User: An exposed tryptophan juts from a loop of my target, a phosphotyrosine protein phosphatase I domain-containing protein from Chloroflexota.

The target sequence is: MFSVLFVCTGNQFRSPIAAEVFRNQLMQDGRIHEWKVSSAGTWTSNGRRLPAVALELARSFGLDLSGHLTRMIDTSILEEADLVLVMENGHKESIQVEFPFARKKVFLLSQVLEGEASEIPDPSKAIDDAKNIIREMIDMIHKGINNIYLLAEDK

The starting minibinder is: SEESERAQIAFARTLSREERQRLAALFPGEDFDLVLEGFGRVYEELGELGVSAMSVEELARRIQEKVDEIRAERQ

The predicted pose of the binder on its target:
Amino acid sequence: MFSVLFVCTGNQFRSPIAAEVFRNQLMQDGRIHEWKVSSAGTWTSNGRRLPAVALELARSFGLDLSGHLTRMIDTSILEEADLVLVMENGHKESIQVEFPFARKKVFLLSQVLEGEASEIPDPSKAIDDAKNIIREMIDMIHKGINNIYLLAEDK
Amino acid sequence: SEESERAQIAFARTLSREERQRLAALFPGEDFDLVLEGFGRVYEELGELGVSAMSVEELARRIQEKVDEIRAERQ
């Protein structure tokens, strides 16, 4: 069982969507039973339902996140993960400051999926950009998922 | 962005986990990326010592002022 954790700031848009997309692709590839897929935020309130705008955005991509509850990263969440995939350099650096034990398993999502250290910006700042940002993240996951499969096979 | 990265690092280094959780509770329903951006502005003005010297409640008030400024700039 290989555990992957997707992390953004609020655990409201990027990380829960990325986790659901990855989980759906695992099901299509017949590999879901080999994986644990989860998400969290570097800074958020625990136990909150997603705002309506996040649910609508996810629904526009065929995703139902109505059951998702936000959670902030902690030692236990990070210890359970074999791989931690973050959206921005700031997520990576802040995790390493607070949780130095995790530094060897925290990577930019874009670096793992594309080999390029680009960031996935916060979609909540601009409504028109939000769909494009999320579409690009989803496309990146679909195109690069085999890179994550290979990481799990090496471990 | 570089500004976002600096704010996130400063936030993790300057506040304890308990303080960050208490601060999150003072911004119910807010976009935490926006609130973190506001924190970054307060940190640029006051530095680590200035931020560390204030209560979480005073910090929240100063952050809210910056969040209001950011929203006004984007309209």

How do they fit together?

Expert: Every structure and binding outcome here is computed rather than measured. The tryptophan, target W43, is surrounded by binder F11, L23, A24, F32, V35 and L36. The binder's first helix lies along target G90 to V97, while binder D33 pairs with target R14. Each variant is compared with the working design, the best so far.

User: What do E5R and R74S do?

Expert: Predicted binding is improved. Binder E5 sits near the like charge of target E93, whereas R5 forms a salt bridge with it. In the fifth helix, S74 removes a positive charge from beside target K125. Relieving either repulsion could help, and both substitutions enter the working design.

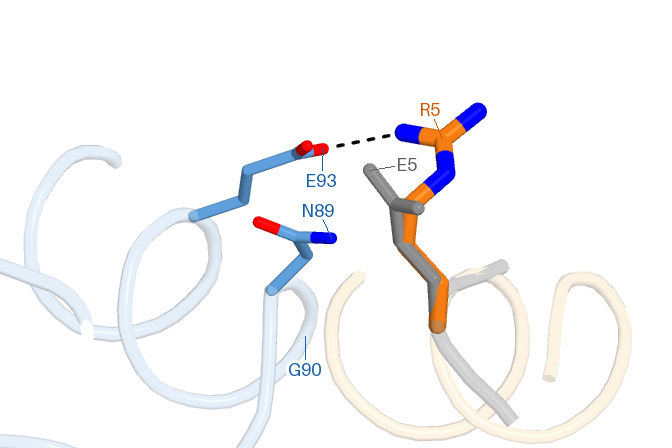
E5R near target N89, G90 and E93, with the old side chain gray, the new one orange and target residues blue. These views use one predicted model apiece and draw its polar contacts as dashes; the text goes by what most predictions agree on, which may be fewer bonds.

User: What about Q8E with Q21S?

Expert: The pair is predicted to be severely damaging. In the first helix, Q8 hydrogen-bonds to target E88 and the H91 backbone. E8 bonds to target T9, T42 and H91 instead, but brings negative charge near E88, a plausible penalty. In the second helix, S21 hardly reaches target M72, which Q21 rests against.

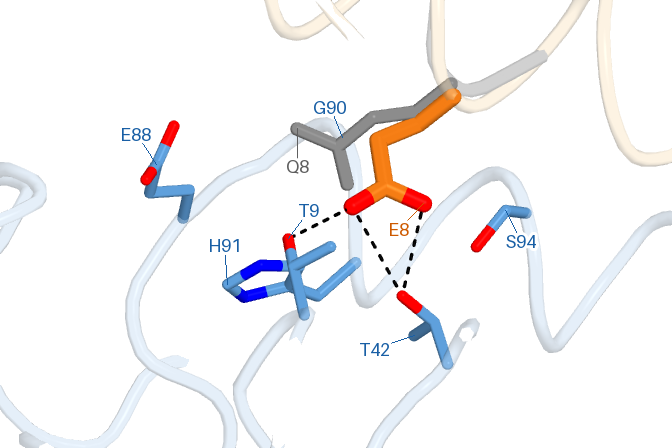
Q8E among target T9, T42, E88, G90 and H91.

User: And R17K with D31E?

Expert: Predicted binding is much weaker. In the second helix, K17 still touches target M72 but loses arginine's contact with D74 and hydrogen bond to the I73 backbone. The loop residue E31 keeps its bond to target S124. These modest changes do not readily explain so large a drop.

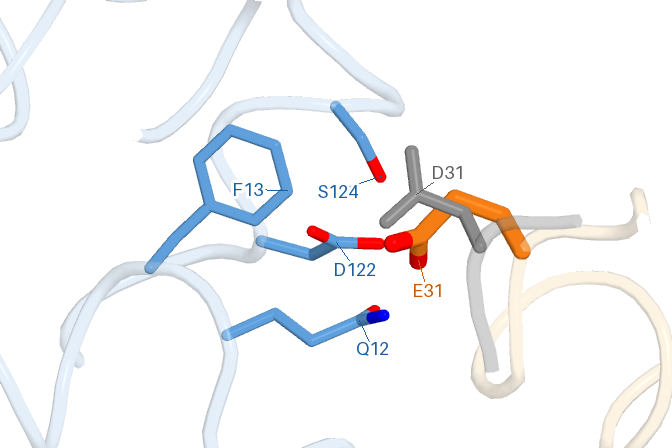
D31E near target D122 and S124.

User: How do Q21E and F32H fare?

Expert: They are predicted to be tolerated. E21 still lies against target M72, and in the third helix H32 meets target G10, W43 and T44 as phenylalanine does. A flat, more polar ring apparently serves here too. With no clear gain, the working design stays.

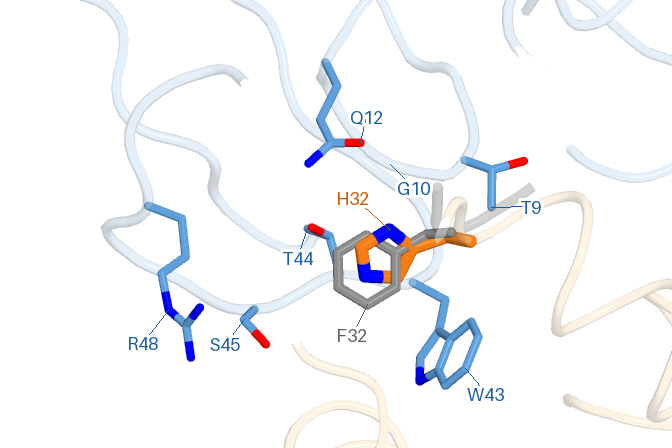
F32H beside target G10, W43 and T44.

User: Suppose F32H comes with R5V and D33E.

Expert: Predicted binding is sharply reduced. V5 gives up the salt bridge to target E93. The longer E33 keeps its links to target T9 and R14, but binder S1 and S4 lose their hydrogen bonds. H32 is tolerated in the previous variant, so suspicion falls on the other substitutions.

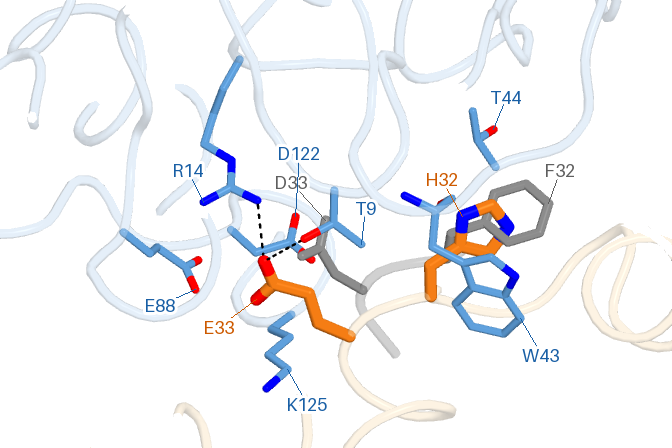
D33E and F32H near target T9, R14, W43 and D122.

User: What happens with R20I and L23P?

Expert: These are predicted to be highly damaging, and the binder has no reliable placement. In the working design, R20 pairs with target E98 and L23 leans on target W43. Isoleucine cannot form that salt bridge, and proline may disrupt the second helix.

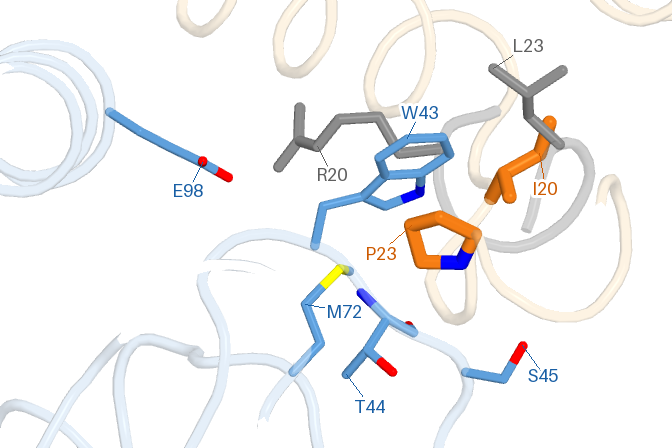
R20I and L23P, overlaid on the earlier design's pose, near target W43 and E98.

User: And R20W with F32E?

Expert: Predicted binding is far weaker, with the docking again uncertain. Tryptophan removes the charge facing target E98, while glutamate replaces a ring beside target W43 with an acid. Either could be costly.

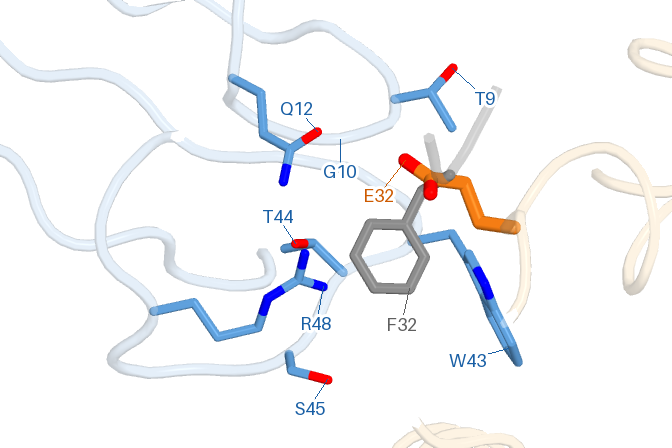
F32E near target G10, W43 and T44.

User: What do D33A and L34I do?

Expert: Predicted binding is reduced. In the third helix, A33 loses the hydrogen bond to target T9 and the salt bridge to R14. Those probably outweigh the repulsion aspartate feels from target E88 and D122. Neither residue at binder position 34 makes a lasting contact, although its share is not isolated.

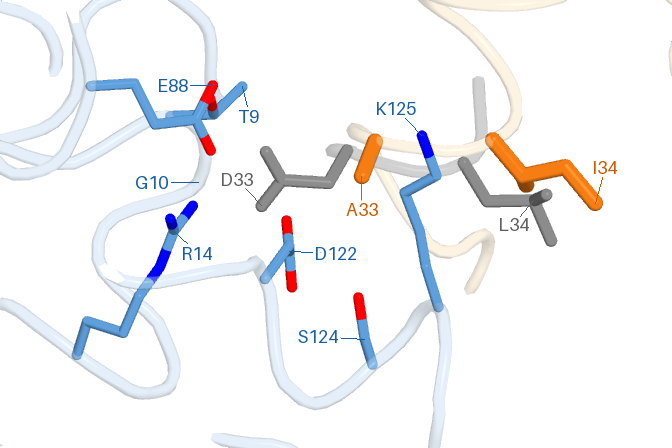
D33A and L34I near target T9, R14, D122 and S124.

User: How about S1Q and Q21P?

Expert: The combination is predicted to be damaging. Q1 only grazes target E119, losing the backbone hydrogen bond of S1. P21 still touches target M72, but nearby binder R17 lets go of M72 and I73, perhaps because proline distorts their helix.

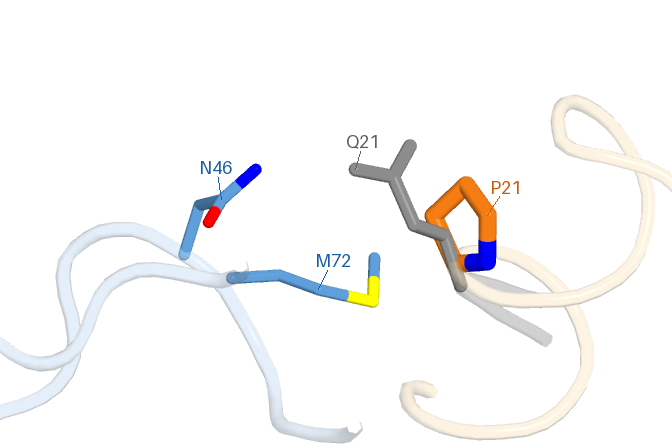
Q21P near target N46 and M72.

User: What comes of Q8S, F27L and D31N?

Expert: Predicted binding is weaker. S8 still touches target G90 but seems too short to hydrogen-bond with E88 or H91. In the binder's loop, L27 loses a marginal contact with target R48, and N31 keeps the bond to S124. Shortening Q8 is a plausible, unproven cause.

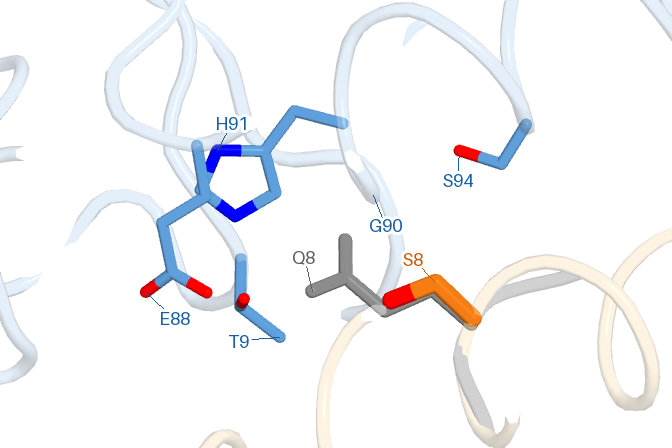
Q8S near target E88, G90 and H91.

User: And Q8E paired with R17F?

Expert: Predicted binding is greatly reduced. E8 again trades target E88 for bonds to T9 and T42. F17 lies against target M72 and D74 but cannot bond to the I73 backbone. Both variants containing E8 fare poorly, suggesting that an acid is unwelcome there despite its hydrogen bonds.

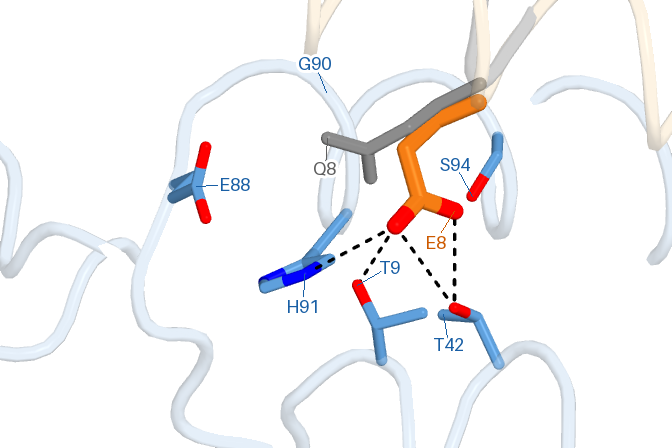
Q8E beside target T9, T42, E88 and H91.

User: What about I9K, R20V and A25S?

Expert: Together they are predicted to be severely damaging, leaving no trustworthy binding arrangement. Lysine replaces an isoleucine resting on target E93, serine replaces an alanine skimming S45, and valine cannot pair with E98. Every variant lacking R20 behaves this way, which implicates the arginine, though it never changes alone.

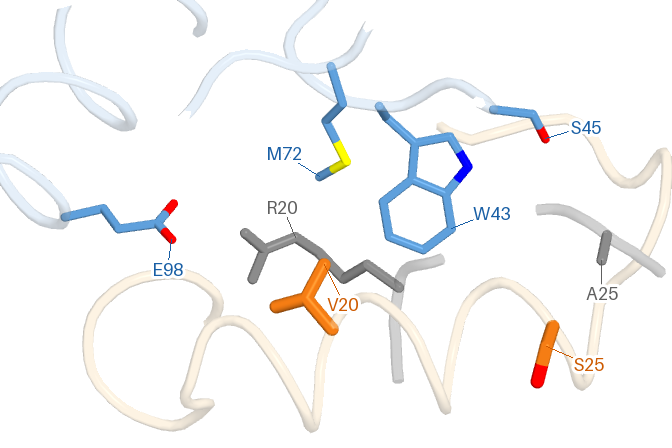
R20V and A25S near target W43, S45 and E98.

User: How do A24W, F32W and V35I fare?

Expert: Predicted binding is much weaker. All three larger side chains touch target W43, and W24 also reaches T44 and S45. However, W32 loses target G10 and T44, and binder S4, D31 and D33 lose hydrogen bonds. The added bulk may push the binder out of position.

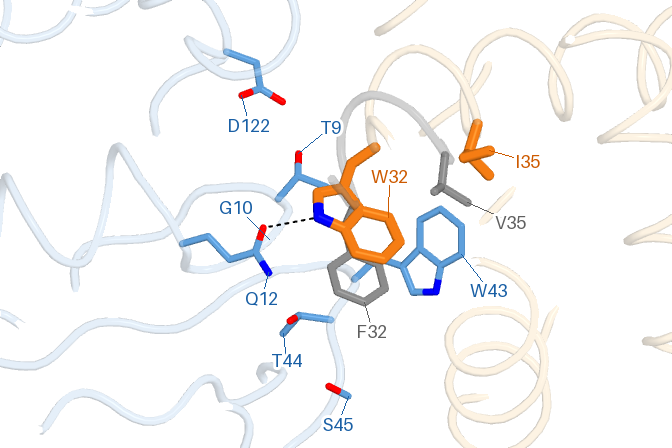
F32W and V35I around target G10, W43 and T44.

User: And F32Y, L36N and E37D?

Expert: Predicted binding is essentially unchanged, so they are not kept. In the third helix, Y32 trades target W43 for Q12 while retaining G10 and T44. N36 still touches W43, and D37 preserves the salt bridge to target K125. This stretch appears to accept some added polarity.

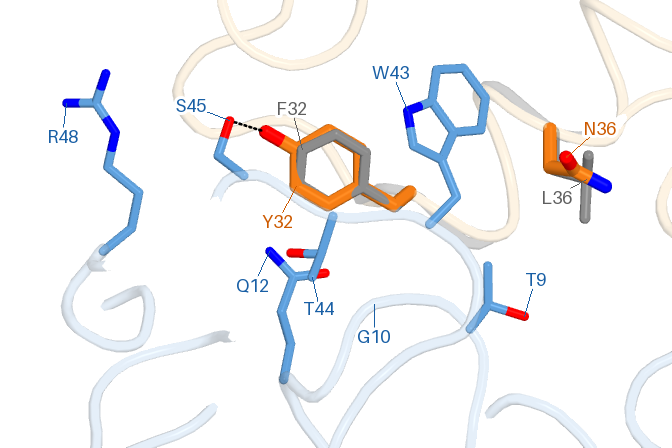
F32Y and L36N near target G10, Q12, W43 and T44.

User: What does R17F do alongside F27Y?

Expert: This pair is predicted to be tolerated, leaving the working design as it is. F17 again loses the bond to target I73, while binder Q21 gains bonds to the target T44 and N46 backbones. Y27 makes no persistent contact. The I73 bond thus looks dispensable, pointing to Q8E as the main problem in Q8E with R17F.

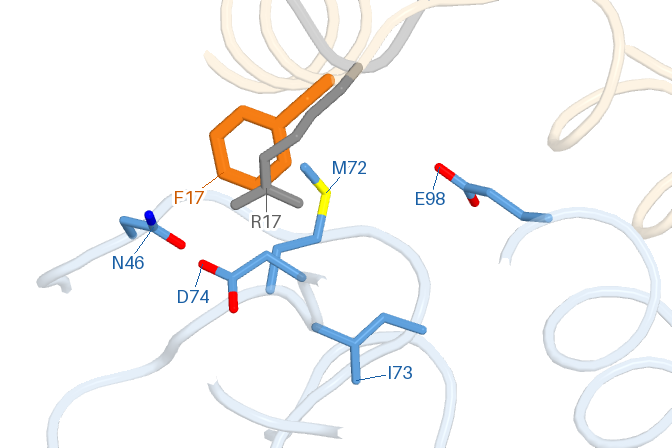
R17F near target M72, I73 and D74.

User: What about F11L, D31N and V35A?

Expert: Predicted binding is stronger, and all three join the working design. The smaller L11 and A35 both still touch target W43, perhaps giving its ring more room. N31 keeps the bond to target S124 while shedding a charge near D122. Binder Q8 switches from target E88 to T9 and T42. No substitution can take sole credit, and D31N also appears in a variant predicted to be damaging.

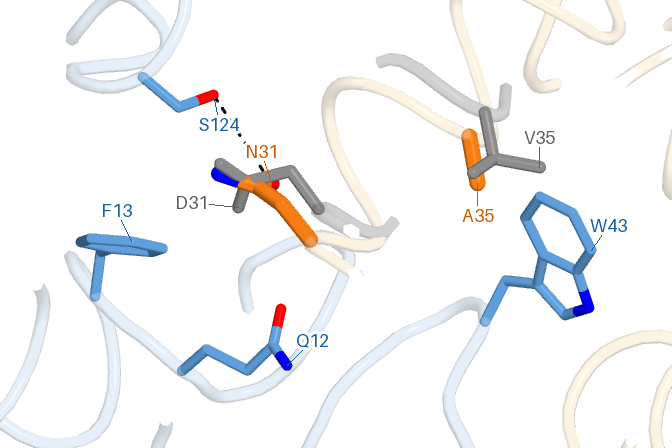
D31N and V35A near target W43 and S124.

User: How do E3F and A12V fare?

Expert: They are predicted to be advantageous, and both are carried forward. In the first helix, A12 scarcely reaches target S94, whereas V12 nestles against S94 and V97, plausibly filling a gap with nonpolar surface. Binder Q8 returns to target E88. Position 3 has no stable contact before or after, though an indirect effect remains possible.

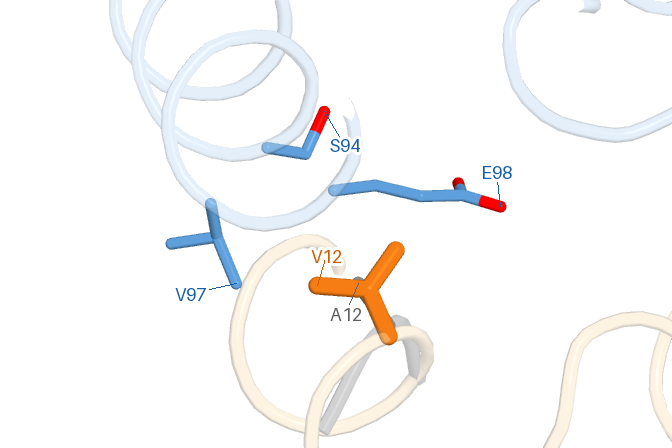
A12V beside target S94 and V97.

User: And I9L with P28A?

Expert: Predicted binding is about unchanged, so neither is adopted. L9 keeps target E93 but loses S94, and binder V12 slips off V97. In the loop, A28 meets target R48 more fully than proline does. These shifts may offset each other.

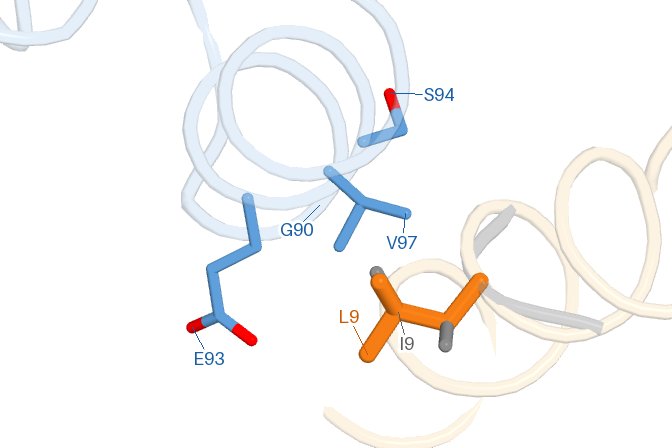
I9L near target E93, S94 and V97.

User: Which design is best overall?

Expert: It carries E3F, E5R, F11L, A12V, D31N, V35A and R74S. Its predicted binding is far stronger than the start's, with a confidently modelled interface.

Its sequence is: SEFSRRAQIALVRTLSREERQRLAALFPGENFDLALEGFGRVYEELGELGVSAMSVEELARRIQEKVDEIRAESQ

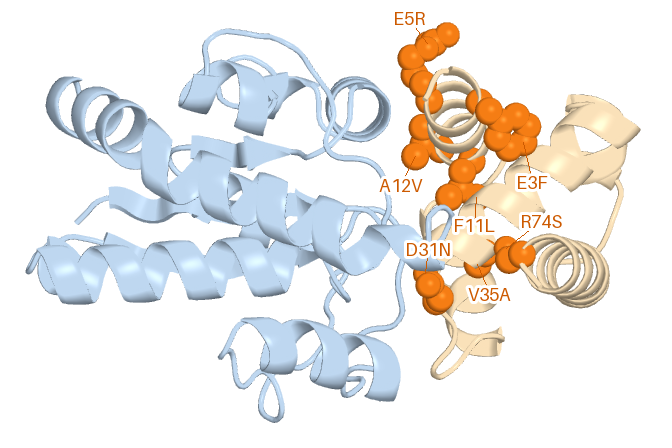
The final complex, with the target pale blue, the binder pale orange and side chains that differ from the start as orange spheres.

User: What does this target want from a binder?

Expert: The predictions favor a roomy, mostly nonpolar cradle for target W43, built from binder L11, L23, A24, A35 and L36, with a single ring at position 32. Along the target's helix, they favor arginine at binder position 5 facing E93, neutral glutamine at 8 near E88 and H91, and valine at 12 against S94 and V97. Binder R20 pairing with target E98 and binder D33 pairing with target R14 look like anchors, while an acid at 37 complements target K125.

Since the substitutions come in groups, these preferences are inferences. On that basis, the predictions argue against an acid at binder position 8, replacing R20 or D33, putting proline in the second helix, and crowding target W43 with several bulky side chains.